Mutations in a minibinder against a Bacteroidota DUF4844 domain-containing protein

The binder covers a mostly helical surface on the DUF4844 domain-containing protein of a Bacteroidota bacterium. Acidic side chains occupy the middle of this surface, flanked by a loop methionine on one side and by a tyrosine and several basic residues on the other. Every structure and binding outcome described here comes from computation, not from experiment.

Target sequence: MKKLLFFFISLFALHSVAVNKENKLQNNSPENIITGKLESFIKEKKFQPDEVLMYPGINSKPLKTKLTELVNESAKDFMQVAASNPSDESYQIKIKAGLERFNTYYSELSSEDLDRIYHYFEQLIEIVGLKNPGNYLKKWRYG

Starting binder sequence: PPDPIAAARALGMTMEELILLDYLRYVGKAVERFERRSRGASPEERAEAFAEFVELLAELYERYIAN

Predicted starting complex, target first:
């Protein structure tokens, strides 16, 4: 029972620990830790089938590639904020802009794809430790 | 394919109701997966499928409700 839940939490925590371990000896600034996590996020393949979360994935390679680029552009936006003048508002502006990039693809996206995009943005929010992400993410999906 | 969340919003459901609806959609998918894995299964396989189902329900609750 709790093994499956602990497995997902452990897998996510292990990923974060591995990234932080490389930065520990030379640079412990919050910016460098965040940048390392965002770089790892960008390297992960996106929109792949996920049996555990019942996500079928995107079969169209051109669409999968394009949507991956859009998610990763938001990760790069978060890296720019972390490196310059981080604030709740600065991140909120990037969340809104990032979600709006998907609007022209709406008719090509299943409800499961929209939920997957939502969860990628939740991961970005968690990576940077954003205390007040605002309401744009919830409004984009549910508003 | 049409997004059921957008359809329900057009009918006037609130944001909180739409989040609950999305949760219930995934609970339904979890039930369907449990039924498929249980069909023709041994008692031991059925018990394993049920344990996985309960754990998935807990994950869905954490994602959609507990926040």
């Amino acid at each position: 029972m709790k093994k499956l839940l602990f497995f997902f939490i452990s897998l996510f925590a292990l990923h974060s620990v591995a990234v932080n371990k490389e930065n520990k000896l030379q640079n412990n600034s919050p910016e460098n830790i965040i940048t390392g996590k965002l770089e790892s996020f960008i390297k992960e393949k996106k929109f792949q089938p996920d049996e555990v979360l019942m996500y079928p994935g995107i079969n169209s390679k051109p669409l999968k590639t394009k949507l991956t680029e859009l998610v990763n552009e938001s990760a790069k936006d978060f890296m720019q904020v972390a490196a310059s003048n981080p604030s709740d508002e600065s991140y909120q502006i990037k969340i809104k802009a990032g979600l709006e990039r998907f609007n022209t693809y709406y008719s090509e996206l299943s409800s499961e794809d929209l939920d997957r995009i939502y969860h990628y943005f939740e991961q970005l929010i968690e990576i940077v430790g954003l205390k007040n992400p605002g309401n744009y993410l919830k409004k984009w999906r549910y508003g | 394919p049409p997004d059921p969340i957008a359809a329900a919003r057009a009918l006037g459901m609130t944001m909180e109701e739409l989040i609950l609806l999305d949760y219930l959609r995934y609970v339904g998918k979890a039930v369907e997966r449990f039924e498929r894995r249980s069909r023709g299964a041994s008692p031991e396989e059925r018990a394993e499928a049920f344990a996985e189902f309960v754990e998935l329900l807990a994950e869905l609750y954490e994602r959609y409700i507990a926040n």

The binder has 67 residues and three helices. Helix 2 supplies most of the starting interface, running from target K138 and Y142, past the acidic pair D115 and E112, to M54 and E51. Each candidate is made from, and compared with, the parent sequence, meaning the best design up to that point. All mutations are in the binder.

(1) The first candidate combines D to N at position 3 with A to L at position 49. In the N-terminal loop, binder D3 forms a salt bridge with target R141, hydrogen-bonds to Y106 and rests against S111 and L114, while binder A49 in helix 3 has no stable target contact. The candidate underperforms the parent sequence in silico and is dropped. The asparagine only grazes those target residues, and binder I5 loses its contact with target R141. Removing the charge may loosen the loop, although the two mutations are not tested separately.

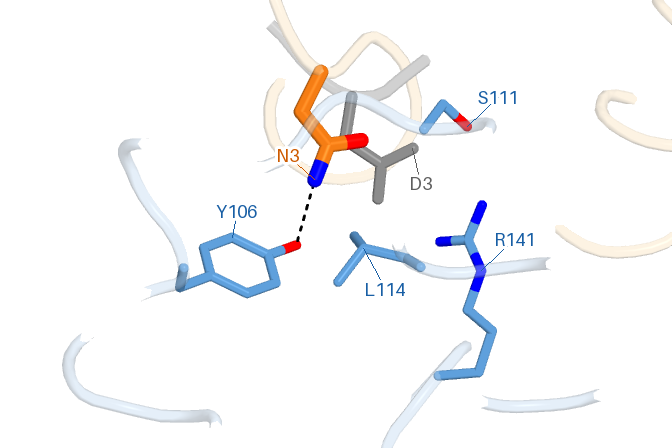
D to N at position 3 with target Y106, S111, L114 and R141; close-ups show the old side chain in gray, the new one in orange and target residues in blue. These views use one predicted model apiece and draw its polar contacts as dashes; the discussion ignores those that don't recur across predictions.

(2) M to Q at position 15 is paired with N to Q at position 67. Binder M15, in helix 2, lies against target K138 and K139, and the binder's terminal N67 has no lasting partner. In silico, the pair outperforms the parent sequence, and both mutations are carried forward. Binder Q15 hydrogen-bonds to the backbone of target G143, whereas position 67 still lacks a steady contact. The new bond is a plausible contributor, but neither mutation can be credited alone.

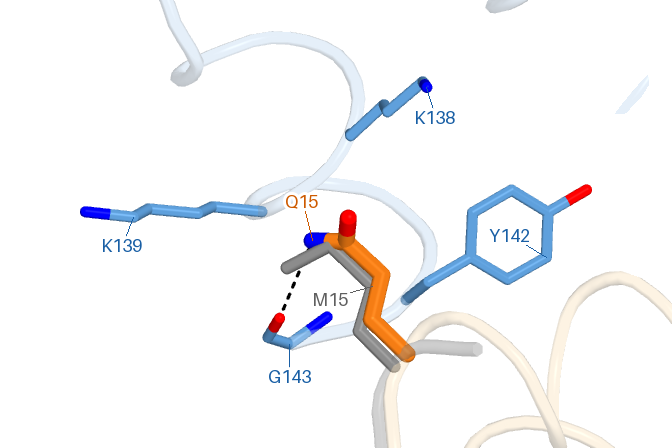
M to Q at position 15, with target K138, K139, Y142 and G143.

(3) The mutation is D to N at position 22, in helix 2. The aspartate touches and hydrogen-bonds to target Y142, and it sits near the negative charge of target D115. This candidate outperforms its parent in silico and becomes the parent sequence. Binder N22 hydrogen-bonds to both target residues. An amide is about the size of a carboxylate but is neutral and can donate hydrogen bonds, so it probably turns a repulsion into an attraction.

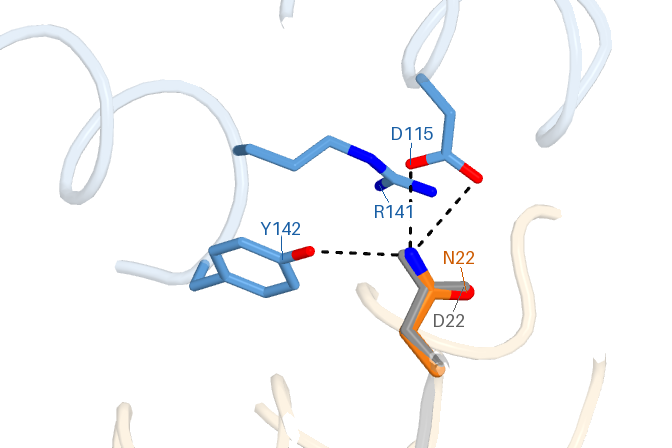
D to N at position 22, with target D115, R141 and Y142.

(4) This candidate carries I to E at position 5 and R to N at position 33. Binder I5, in helix 1, rests on target R141 and Y142; binder R33, in helix 2, lies against target M54 and hydrogen-bonds to the backbone of target E51. The result underperforms by a wide margin in silico and is discarded. Binder E5 bonds to target S111 and R141 as binder D3 loses both partners, and the shorter side chain at position 33 scarcely reaches the target. Either disruption could be responsible.

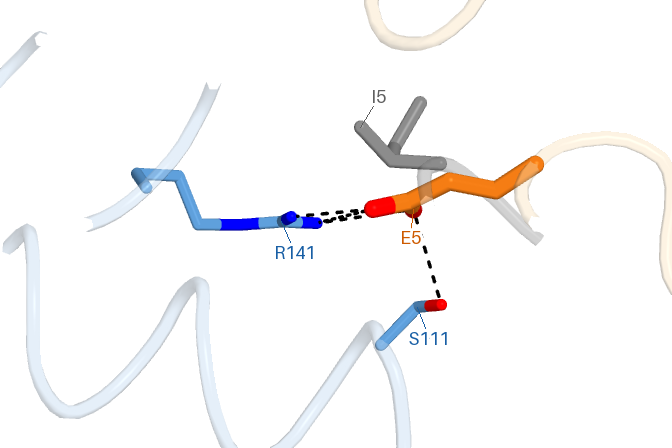
I to E at position 5, with target S111 and R141 and the old binder overlaid on the new pose.

(5) Y to D at position 26 replaces a helix 2 tyrosine that contacts target M54 and D115 and hydrogen-bonds to the latter. In silico the candidate greatly underperforms, so the parent sequence stays. No reliable bound arrangement is predicted, leaving no new contacts to interpret. Losing the ring and placing an acid near target D115 are both likely costs.

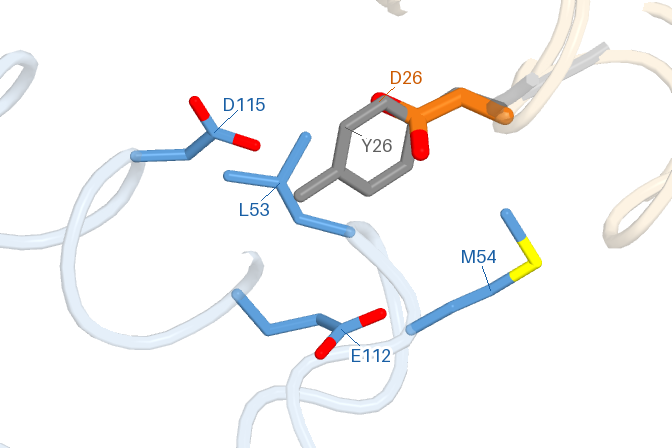
Y to D at position 26, overlaid on the earlier pose, with target L53, M54, E112 and D115.

(6) R to P at position 25 accompanies Y to N at position 26. Binder R25 hydrogen-bonds to target S111 and forms a salt bridge with target E112, near the like charge of target R141; the tyrosine spans target M54 and D115. The double mutant underperforms severely in silico and is set aside. Its placement on the target is uncertain. Proline could distort helix 2, but that effect cannot be separated from the loss of the two original side chains.

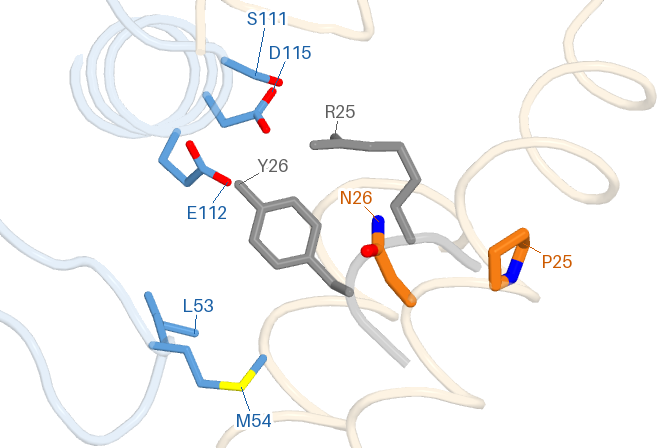
R to P at position 25 and Y to N at position 26, overlaid on the earlier pose, with target L53, M54, S111, E112 and D115.

(7) L to I at position 60 alters a helix 3 residue with no consistent target contact. The candidate performs on a par with the parent sequence in silico, and leucine is kept. Isoleucine only brushes target M54, so this exchange of similar hydrophobic residues probably changes little at the interface.

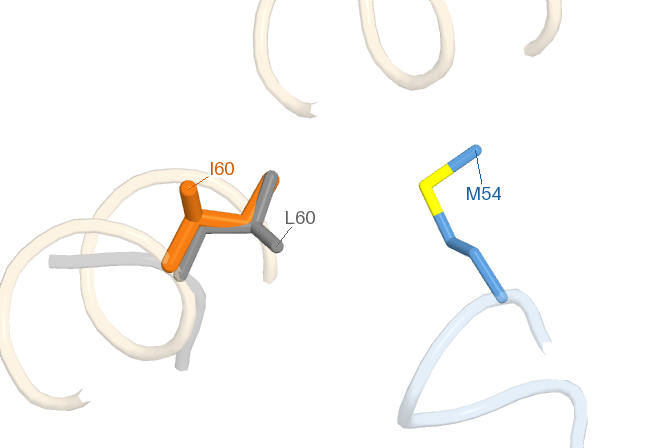
L to I at position 60, with target M54.

(8) Y to E at position 26 substitutes glutamate for the ring that lies against target M54 and D115. The candidate strongly underperforms in silico and is not retained. Once more, no dependable complex emerges. The extra length of glutamate over aspartate does not help, which suggests that the site favors aromatic bulk, disfavors negative charge, or both.

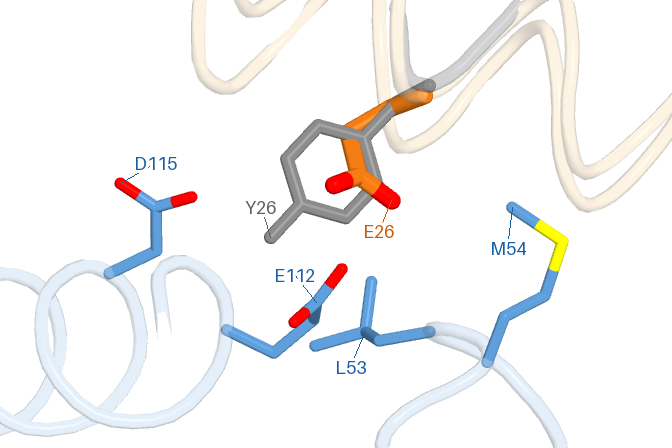
Y to E at position 26, overlaid on the earlier pose, with target L53, M54, E112 and D115.

(9) I to E at position 5 is now made alone, replacing the side chain that rests on target R141 and Y142. It underperforms heavily in silico, and isoleucine remains. As in candidate 4, the glutamate gains a hydrogen bond to target S111 and a salt bridge to target R141, while binder D3 loses the same interactions. The mutation thus appears to sacrifice nonpolar packing merely to take over a neighbor's partners. It is enough to produce a large decline, which leaves the effect of the earlier position 33 mutation unresolved.

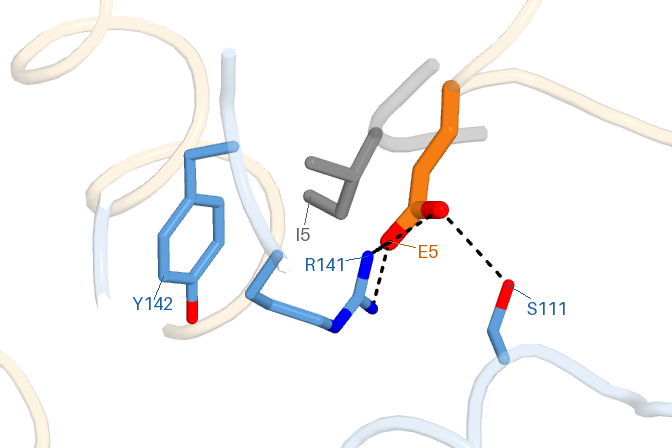
I to E at position 5, with target S111, R141 and Y142.

(10) Q to M at position 15 restores the starting residue in place of a glutamine that touches target K138 and bonds to the backbone of target G143. Candidate and parent sequence are about level in silico, so glutamine stays. Methionine again lies along target K138 and K139. Its packing and the glutamine's hydrogen bond seem interchangeable in this background, which cautions against attributing the gain in candidate 2 to position 15.

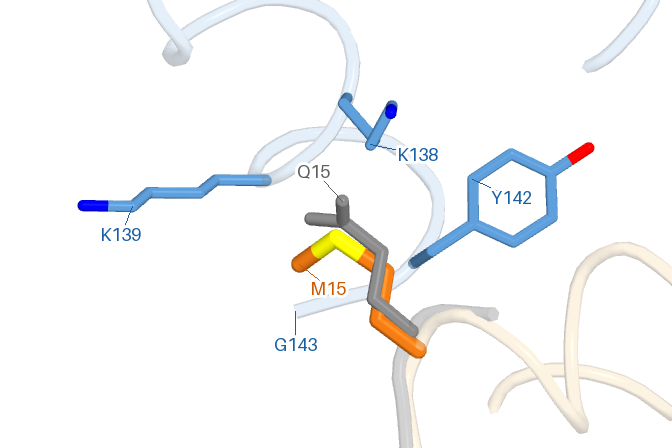
Q to M at position 15, with target K138, K139, Y142 and G143.

(11) K to E at position 29 reverses the charge of a helix 2 lysine that leans on target M54 and forms a salt bridge with target E112. In silico, this candidate underperforms by a large margin and is dropped. It cannot be placed on the target with confidence. The likely cause is that an attraction to target E112 becomes a repulsion.

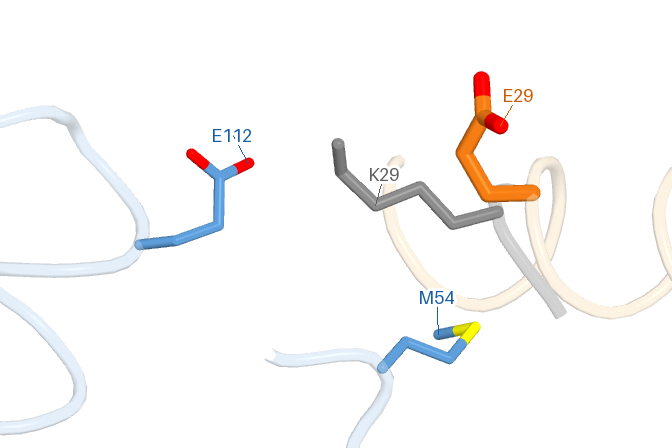
K to E at position 29, overlaid on the earlier pose, with target M54 and E112.

(12) I to Y at position 19 changes a helix 2 residue that sits against target Y142. The candidate underperforms in silico, leaving the parent sequence unchanged. The new tyrosine still contacts target Y142, while binder R63 loses contact with target L53. The larger ring may shift how the binder sits, but the local contacts do not explain the result.

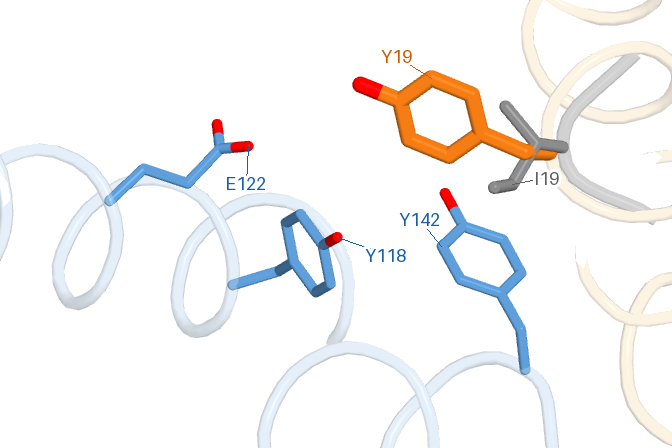
I to Y at position 19, with target Y118, E122 and Y142.

(13) P to Q at position 4 is combined with Q to R at position 67. The proline, in helix 1, only skims target S111, as the terminal glutamine does target E122. The candidate roughly matches the parent sequence in silico, and neither mutation is kept. Position 4 gains a backbone hydrogen bond to target S111, and binder R67 hardly reaches target E122 and K138. Elsewhere, binder R25 gains a salt bridge to target D115, but it and binder R63 lose hydrogen bonds, so the changes may cancel.

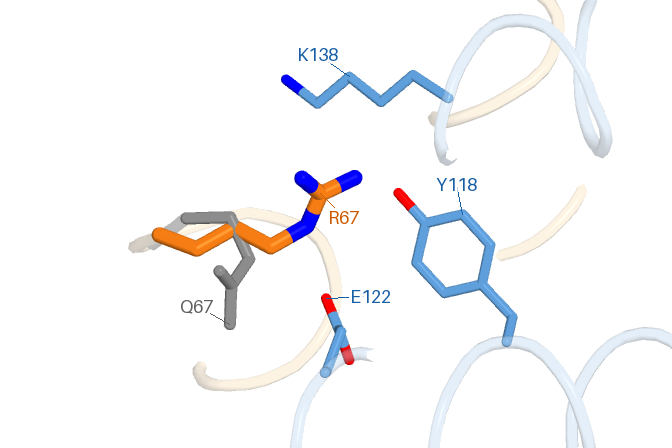
Q to R at position 67, with target Y118, E122 and K138 and the old binder overlaid on the new pose.

(14) N to R at position 22 replaces the amide that hydrogen-bonds to target D115 and Y142. The candidate underperforms sharply in silico, and asparagine is retained. Arginine forms a salt bridge with target D115 and still bonds to target Y142, yet the hydrogen bonds from binder Q15 to target G143 and from binder R25 to target S111 disappear. Its bulk probably displaces neighboring contacts. Together with candidate 3, this suggests a site suited to a compact, neutral, polar residue.

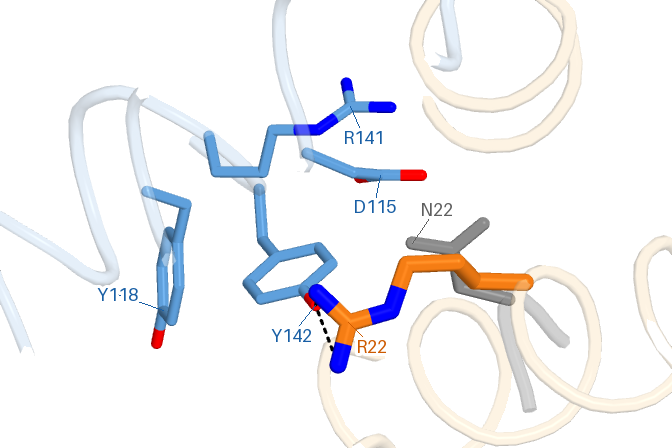
N to R at position 22, with target D115, Y118, R141 and Y142.

(15) L to V at position 18 shortens a helix 2 side chain in contact with target Y142. Performance in silico is essentially unchanged, and the parent sequence stands. Valine preserves the contact, while binder R9 gains contacts with target R141 and the backbone of target W140. A smaller hydrophobic residue appears sufficient here.

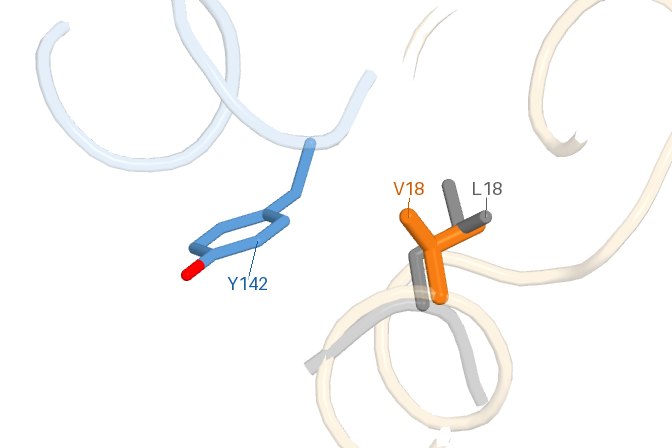
L to V at position 18, with target Y142.

(16) L to M at position 18 comes with E to S at position 59. The leucine touches target Y142, and the glutamate, in helix 3, touches target L53. In silico the candidate is comparable to the parent sequence and is not adopted. Methionine maintains the contact with target Y142, whereas serine has no regular partner. Both positions seem tolerant, although opposing effects cannot be excluded.

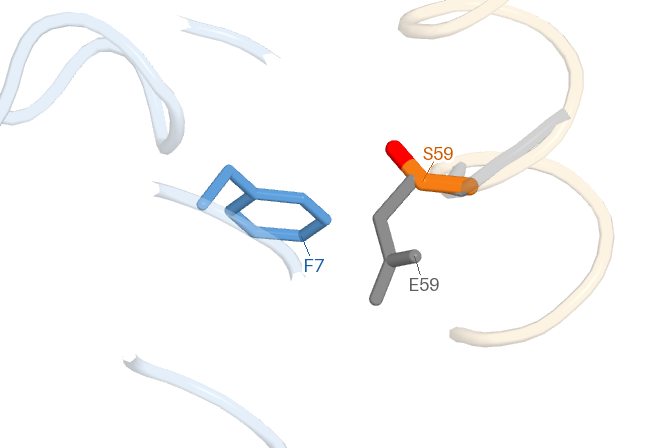
E to S at position 59, with target F7 and the old binder overlaid on the new pose.

(17) L to T at position 56 exchanges a helix 3 leucine that lies against target L53 and M54. The candidate outperforms the parent sequence in silico and replaces it. Threonine hydrogen-bonds to the backbone of target V52 and contacts target V52 and M54. Binder E55 and E59 also settle against target V52, although binder R63 loses its hydrogen bond to target H119. A smaller side chain bearing both a hydroxyl and a methyl group probably lets helix 3 fit this edge more closely.

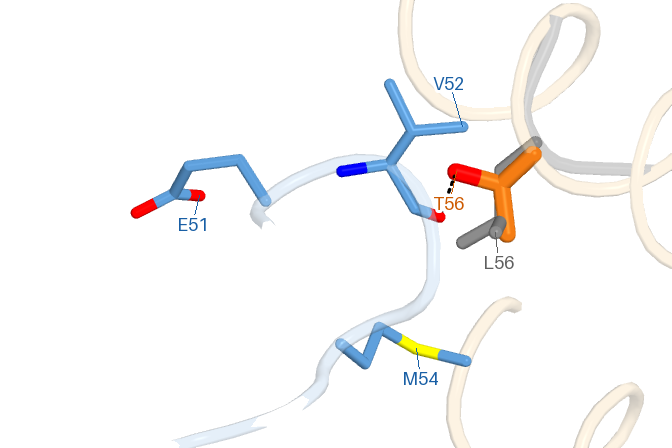
L to T at position 56, with target E51, V52 and M54 and the old binder overlaid on the new pose.

The best design is candidate 17, which carries M to Q at position 15, D to N at position 22, L to T at position 56 and N to Q at position 67. It far outperforms the starting design in silico, and its interface is predicted with confidence.

Final binder sequence: PPDPIAAARALGMTQEELILLNYLRYVGKAVERFERRSRGASPEERAEAFAEFVETLAELYERYIAQ

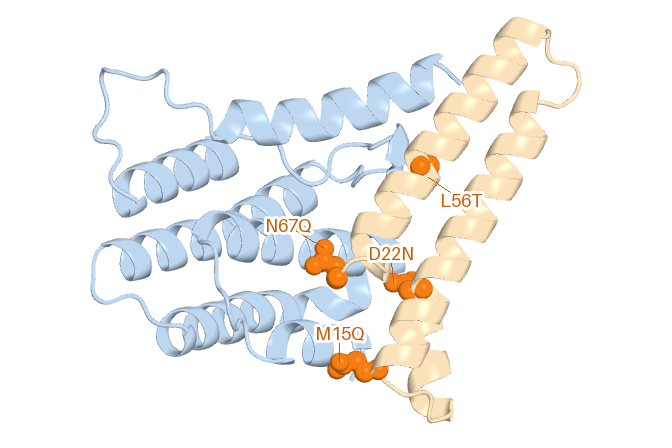
The final complex, with the target in pale blue, the binder in pale orange and side chains that differ from the start as orange spheres.

Against the target's acidic center, the predictions favor a binder helix with a small neutral amide at position 22, bonding to target D115 and Y142, a tyrosine at position 26, spanning target M54 and D115, and a positive residue at position 29, facing target E112. Binder R25, R33 and R37 add modelled contacts with target E112 or E51, although their individual contributions are not isolated.

On the flanks, the predictions favor aliphatic residues around target Y142: isoleucine at positions 5 and 19, with more latitude at position 18. They also favor threonine at position 56, against target V52 and M54, and, less certainly, an acid at position 3 for target R141. Position 15 accepts glutamine or methionine. Predicted binding suffers with acids at positions 5, 22, 26 or 29, with arginine at position 22 and with tyrosine at position 19, and proline within helix 2 is probably also best avoided.